A binder at this site on a DUF5615 domain-containing protein from Alphaproteobacteria faced a mixed chemical problem. Aspartates and arginines, which are costly to bury without polar partners, lay across helices and strands among a tryptophan, valines and other nonpolar residues, which favor being shielded from water.

Target sequence: MSRRKSSIPFFTDNDVPDDVGRFLWDSGHDVTRLRDVMLDSSADPVVAAACRQQGLVLITHNVKHFRAIVRDHEVTRGQVDTLNRIEMGCKQIRSKARMEAALSLIEAEWARAEAQKTGMRIWIGDEVIRIHR

Starting nanobody (VHH): EVQLVESGGGLVQPGGSLRLSCAASGFTSSIIRQIGWVRRAPGKGEELVARMIAGGGSTYYADSVKGRFTISADISKNTAYLQMNSLRVEDTAVYYCARPAYGGASSGAFDIWGQGTLVTVSS

Residues were numbered sequentially along each chain, not by an antibody scheme. All structures and all effects on binding came from computed models of the complex, with nothing measured. Each mutant was built on and compared with the baseline, the best design up to that point, and every substitution was in the binder.

The mutant p.Ser30Thr/p.Gln34Ile/p.Tyr102Ser altered CDR1 and CDR3. In CDR1, Ser30 had touched target Ser7, while Gln34 had rested against target Trp25 and hydrogen-bonded to Asp30 and the Val31 backbone. In CDR3, Tyr102 had hydrogen-bonded to the side chain and backbone of target Asp18 and lain among Gly21, Arg22, Trp25, Val31 and Arg33. The mutant came out far behind in the prediction and had no reliable pose. Lost hydrogen bonds and aromatic packing were plausible causes, though the substitutions could not be separated.

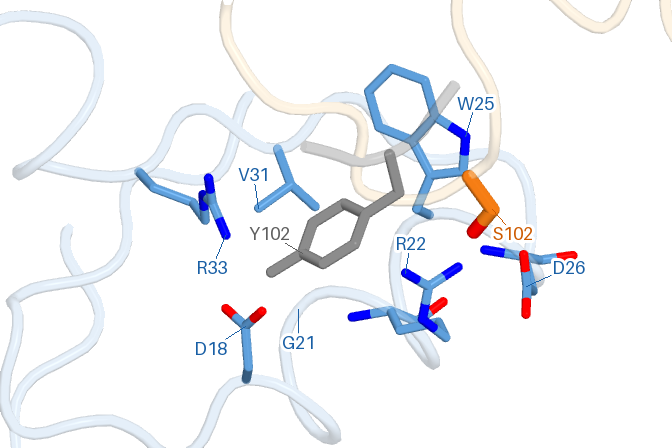
The p.Tyr102Ser substitution laid onto the baseline pose, with the old side chain in gray, the new one in orange and target residues including Asp18, Arg22 and Trp25 in blue. Each close-up shows one of several predicted models, with close polar atoms joined by dashes; the text counts only contacts that most of the models share.

In p.Ser30Pro/p.Ala101Leu/p.Tyr102His, the same serine and tyrosine were replaced along with CDR3 Ala101, which had grazed target Trp25. Binding was predicted to weaken greatly, and the nanobody could not be placed with confidence. Histidine kept a ring but may have lacked the reach of the tyrosine hydroxyl.

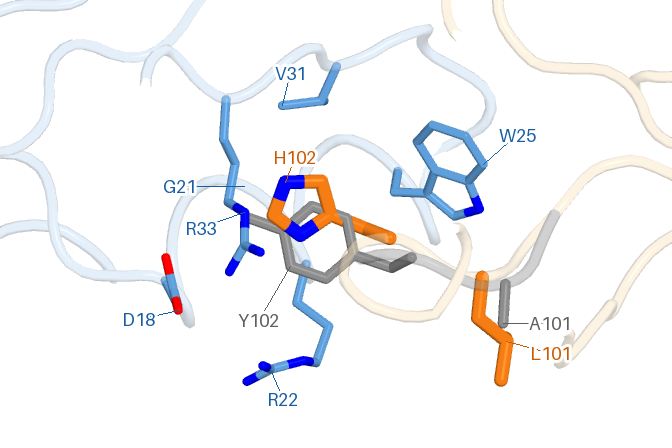
The substitutions p.Ala101Leu/p.Tyr102His near target Asp18, Arg22 and Trp25.

The mutant p.Arg33Tyr/p.Tyr102Arg/p.Gly103Asn replaced the tyrosine, its neighbor Gly103, which had brushed target Arg33 and Asp36, and the binder's own Arg33 in CDR1, which had met target Pro9 and formed a salt bridge with Asp30. It fell far behind in the prediction, with no trustworthy contacts. An arginine at position 102 might have been repelled by target Arg22 and Arg33, compounding the loss of the salt bridge.

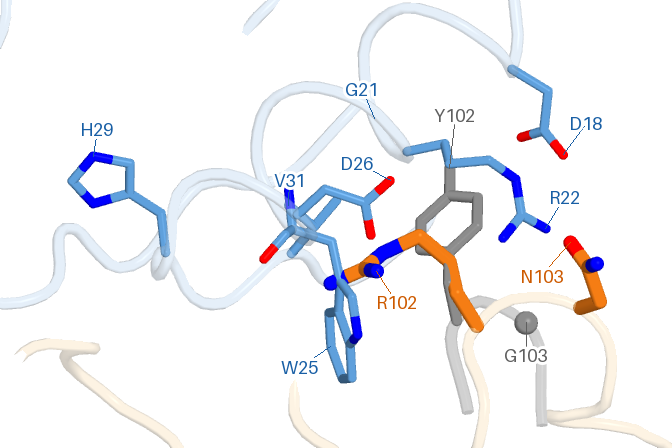
The substitutions p.Tyr102Arg/p.Gly103Asn laid onto the baseline pose beside target Asp18, Arg22 and Trp25.

With p.Gln34Leu/p.Tyr102Trp/p.Gly103Trp, hydrophobic residues replaced that glycine and the hydrogen-bond partners of target Asp30 and Asp18. The combination was predicted to weaken binding severely. No dependable pose emerged, suggesting that extra nonpolar bulk could not stand in for the polar contacts.

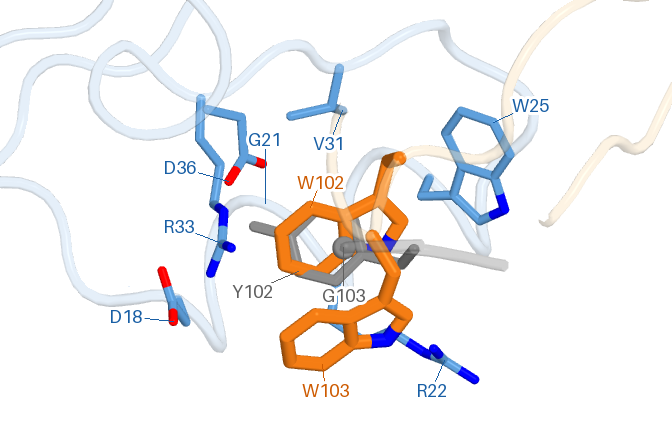
The substitutions p.Tyr102Trp/p.Gly103Trp with target Asp18, Trp25, Arg33 and Asp36.

The substitution p.Ser30Arg changed a residue that had leaned on target Ser7 and hydrogen-bonded to it through its own backbone. Predicted binding was about the same, and the baseline stayed. The arginine lay against target Ser7 and Pro9, so this position appeared to have room for a long side chain.

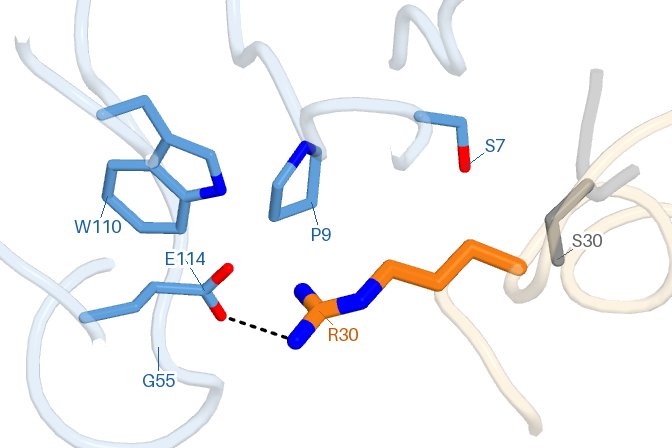
The p.Ser30Arg substitution near target Ser7, Pro9 and Glu114.

The mutant p.Arg33His/p.Gln34Trp/p.Ala105Arg changed both CDR1 partners of target Asp30, plus CDR3 Ala105, which had sat against target Asp36. It came out far behind in the prediction. The pose was unresolved even with binder Tyr102 intact, which suggested that the tyrosine could not hold the interface alone.

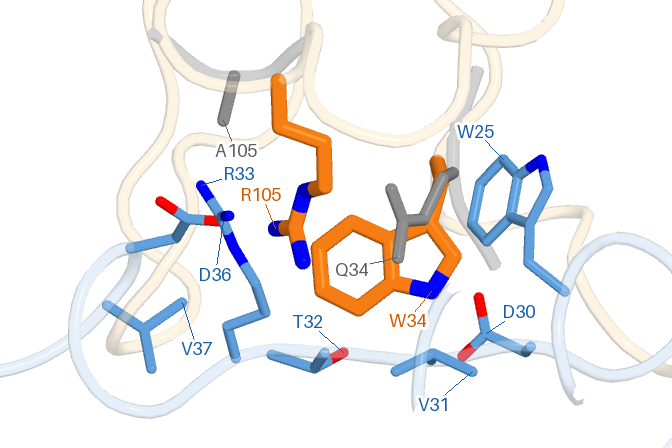
The substitutions p.Gln34Trp/p.Ala105Arg laid onto the baseline pose near target Trp25, Asp30 and Asp36.

In p.Pro100Leu/p.Tyr102Asp/p.Asp111Ser, the tyrosine changed together with two CDR3 residues that had lightly touched target Trp25. Predicted binding weakened sharply, and no convincing complex was found. A carboxylate near target Asp18 could have been repelled, and removing the proline could have reshaped the loop.

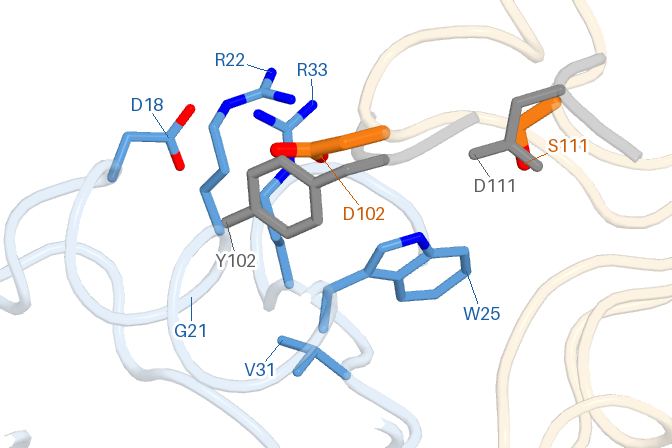
The substitutions p.Tyr102Asp/p.Asp111Ser laid onto the baseline pose beside target Asp18, Arg22 and Trp25.

The mutant p.Phe27Val/p.Arg33Phe/p.Tyr102Asn replaced CDR1 Phe27, which had no consistent target contact, along with the arginine paired with target Asp30 and the tyrosine paired with target Asp18. The prediction put it far behind and left its placement uncertain. Asparagine probably could not fill the space of the ring, although either CDR1 substitution might also have contributed.

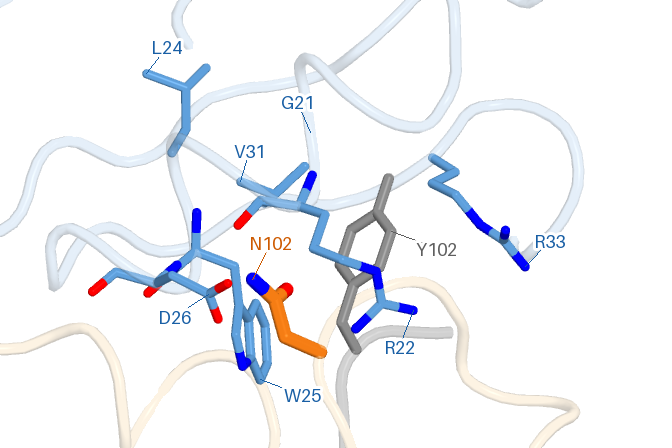
The p.Tyr102Asn substitution laid onto the baseline pose among target Gly21, Arg22, Trp25 and Val31.

In p.Ser30Leu/p.Arg99Met/p.Tyr102Trp, the serine beside target Ser7 and the tyrosine changed with CDR3 Arg99, which had lain against target Trp25. This was predicted to weaken binding greatly, again without a reliable pose. Both mutants with tryptophan at position 102 thus hinted that aromatic character was insufficient there, though neither isolated it.

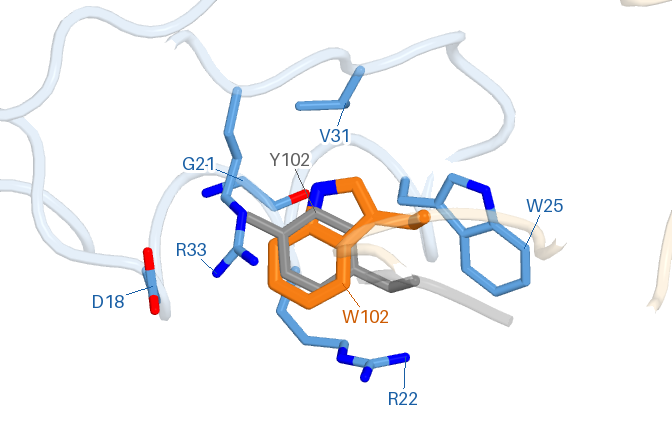
The p.Tyr102Trp substitution among target Asp18, Gly21, Arg22 and Trp25.

The substitution p.Gly57Leu added a side chain in CDR2, where glycine had only skimmed target Gln54. It was predicted to strengthen binding and became the baseline. Leucine packed against Ala50 and Gln54 on a target helix, probably burying surface that glycine had left open. Binder Arg33 also traded packing against target Asp30 for Leu56, while binder Ser30 gained target Pro9 and Asp30 and lost the hydrogen bond from its own backbone to Ser7.

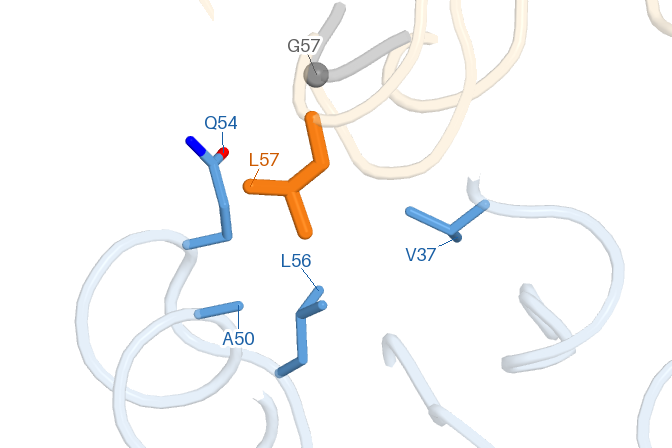
The p.Gly57Leu substitution with target Val37, Ala50, Gln54 and Leu56.

On this baseline, p.Ser30Arg replaced a serine that had touched target Ser7, Pro9 and Asp30 and hydrogen-bonded to the Ser7 backbone. The mutant came out level in the prediction and was not kept. Arginine formed a salt bridge with target Glu114, perhaps offsetting the loss of the serine's contacts and of the packing between binder Arg33 and target Leu56.

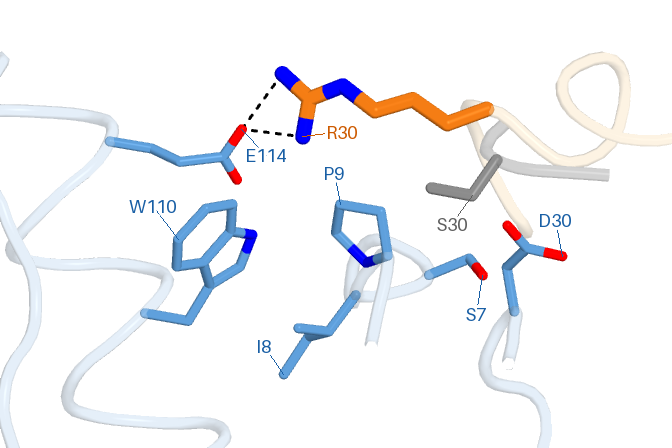
The p.Ser30Arg substitution with target Ser7, Pro9, Asp30 and Glu114.

The substitution p.Gly55Asn changed another CDR2 glycine at the fringe of target Gln54. Predicted binding hardly moved, and the glycine was retained. Asparagine also just grazed Gln54, apparently adding little, while binder Ser30 lost touch with target Pro9.

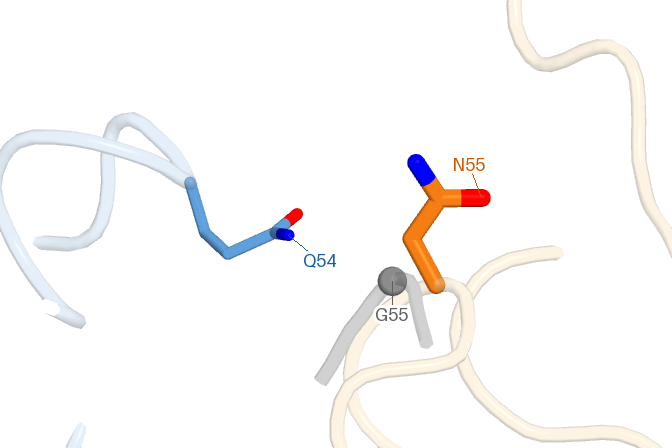
The p.Gly55Asn substitution beside target Gln54.

With p.Ala105His, a ring replaced the methyl group that had met target Asp36. The mutant came out behind in the prediction. Histidine touched the same aspartate without gaining a hydrogen bond, and binder Ser30 lost target Pro9 and Asp30. The larger side chain may have nudged the nanobody out of position.

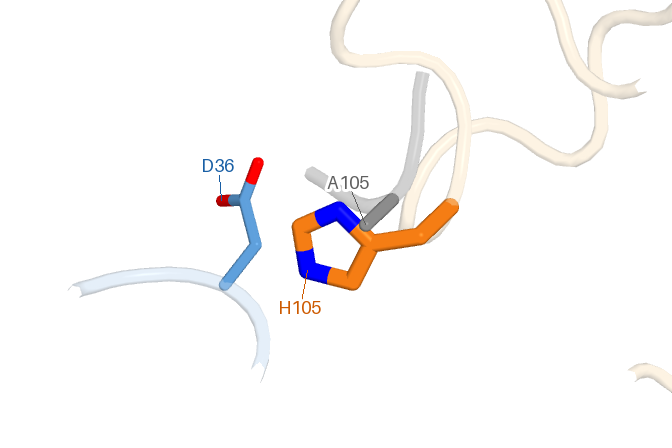
The p.Ala105His substitution beside target Asp36.

The substitution p.Ser58Trp enlarged a CDR2 residue that had rested on target Val37. It left predicted binding essentially unchanged and was not carried forward. Tryptophan spread across target Phe11, Thr32, Val37 and Met38, but CDR1 lost its hydrogen bonds to the backbones of target Ser7 and Gln54. The gains and losses may have canceled.

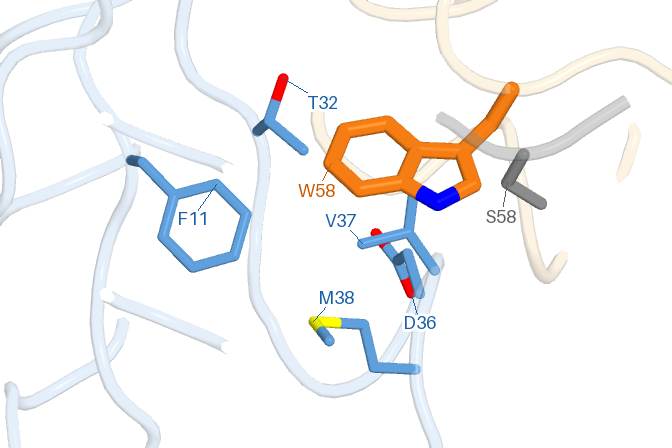
The p.Ser58Trp substitution with target Phe11, Thr32, Val37 and Met38.

In p.Arg33Phe, the binder gave up an arginine that had lain against target Pro9 and Leu56 and hydrogen-bonded to the Gln54 backbone. This was predicted to weaken binding. Phenylalanine kept both nonpolar contacts and reached target Asp30, but offered neither a positive charge nor a hydrogen-bond donor, a likely reason for the decline. Binder Ser30 also lost its bond to target Ser7, and binder Tyr102 its contact with target Arg33.

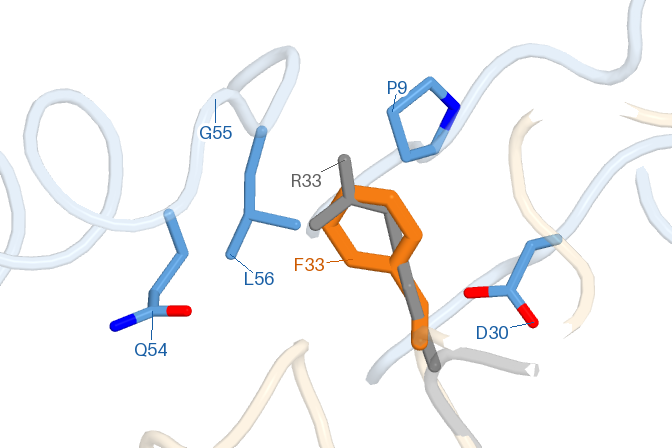
The binder's p.Arg33Phe substitution among target Pro9, Asp30, Gln54 and Leu56.

The substitution p.Gln34Tyr replaced an amide that, in this baseline, had hydrogen-bonded to target Asp30, Thr32 and the Val31 backbone. The mutant trailed in the prediction. Tyrosine covered all three residues but bonded only to Thr32, and binder Arg33 lost target Leu56. Packing along this strand seemed a poor exchange for the bonds to Asp30 and Val31.

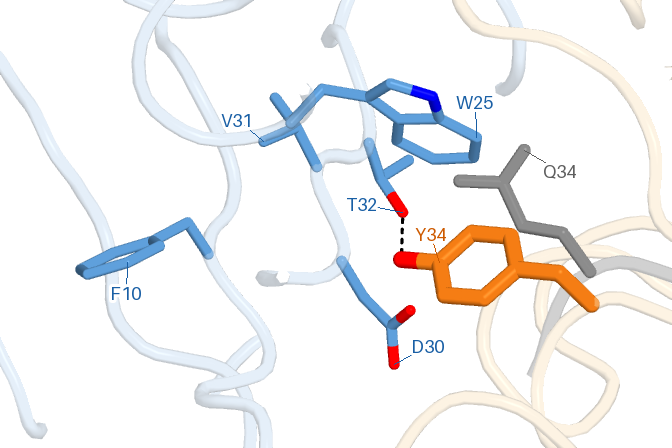
The p.Gln34Tyr substitution with target Trp25, Asp30, Val31 and Thr32.

The mutant p.Gly55Pro/p.Pro100Gly/p.Asp111Tyr changed residues with only marginal contacts, the first to target Gln54 and the others to target Trp25. It came out far behind in the prediction. Yet the new proline's backbone bonded to Gln54, the new tyrosine met Trp25, and binder Arg33 and Arg99 formed salt bridges with target Asp30. Binder Ser30 lost target Ser7 and Pro9, but the contacts did not readily explain so large a drop. Altered loop flexibility was one possibility.

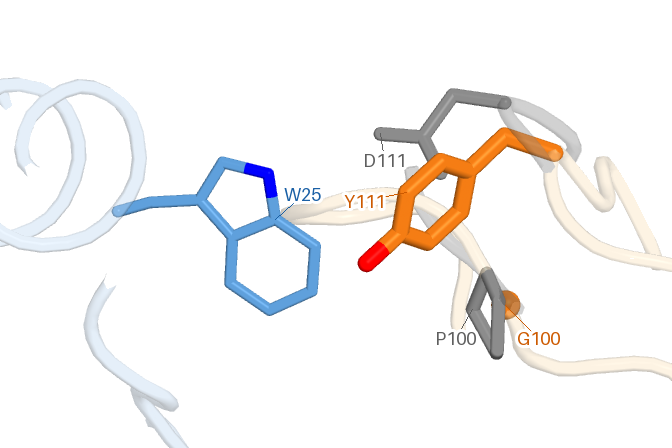
The substitutions p.Pro100Gly/p.Asp111Tyr around target Trp25.

In p.Ser30Arg/p.Gln34His/p.Ala54Gly, the serine by target Ser7 and the glutamine bonded to the target strand changed along with CDR2 Ala54, which had touched target Thr32. The mutant came out ahead in the prediction and became the baseline. Histidine kept the hydrogen bonds to target Asp30 and the Val31 backbone while packing against Trp25, Asp30 and Thr32. Binder Arg30 and Gly54 made only faint contacts, and binder Arg33 regained packing against target Asp30. A compact ring that preserved those bonds was a plausible source of the gain, but the histidine was never tested alone.

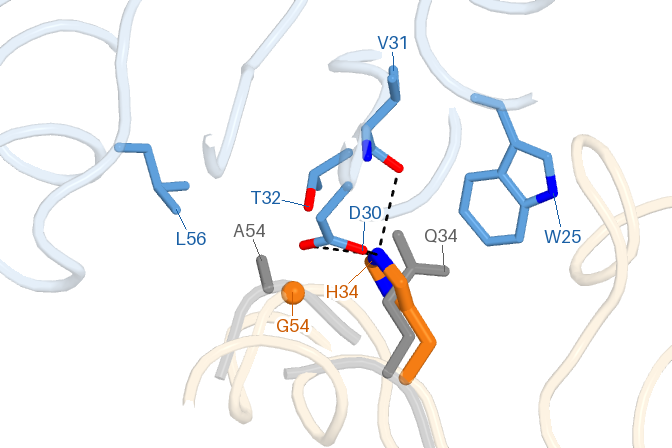
The substitutions p.Gln34His/p.Ala54Gly with target Trp25, Asp30, Val31 and Thr32.

The best design overall carried p.Ser30Arg/p.Gln34His/p.Ala54Gly/p.Gly57Leu. It came out far ahead of the starting nanobody in the prediction, with a confidently modelled interface.

Final sequence: EVQLVESGGGLVQPGGSLRLSCAASGFTSRIIRHIGWVRRAPGKGEELVARMIGGGLSTYYADSVKGRFTISADISKNTAYLQMNSLRVEDTAVYYCARPAYGGASSGAFDIWGQGTLVTVSS

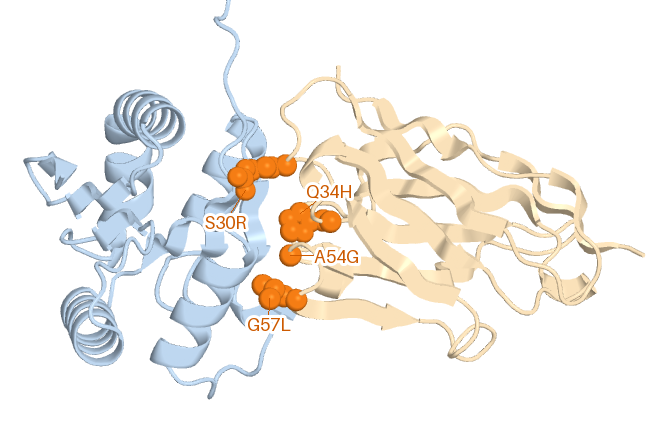
The whole final complex, with the target in pale blue, the binder in pale orange and the side chains that differed from the start as orange spheres.

Taken together, the predictions favored a binder that satisfied the target's polar groups while covering the surface around them. In CDR3, that meant keeping Tyr102, which bonded to target Asp18 and packed among Gly21, Arg22 and Trp25, with binder Arg99 and Asp111 also engaging Trp25. Every mutant lacking this tyrosine fell far behind, although each carried other substitutions. In CDR1, the predictions favored arginine at position 33, combining packing on target Pro9 and Leu56 with polar bonding, and histidine or glutamine at position 34, bonding to target Asp30 and the Val31 backbone. In CDR2, they favored leucine at position 57 against target Ala50 and Gln54, the only gain traced to a single substitution.

Binder positions 30, 55 and 58 accepted arginine, asparagine and tryptophan, respectively, with no predicted benefit on their own. The predictions disfavored phenylalanine at 33, tyrosine at 34, histidine in place of the small Ala105, and the combined loop changes at 55, 100 and 111. Added bulk was favored where it filled open space beside the target helix, but not where it cost the hydrogen bonds made by binder positions 33 and 34.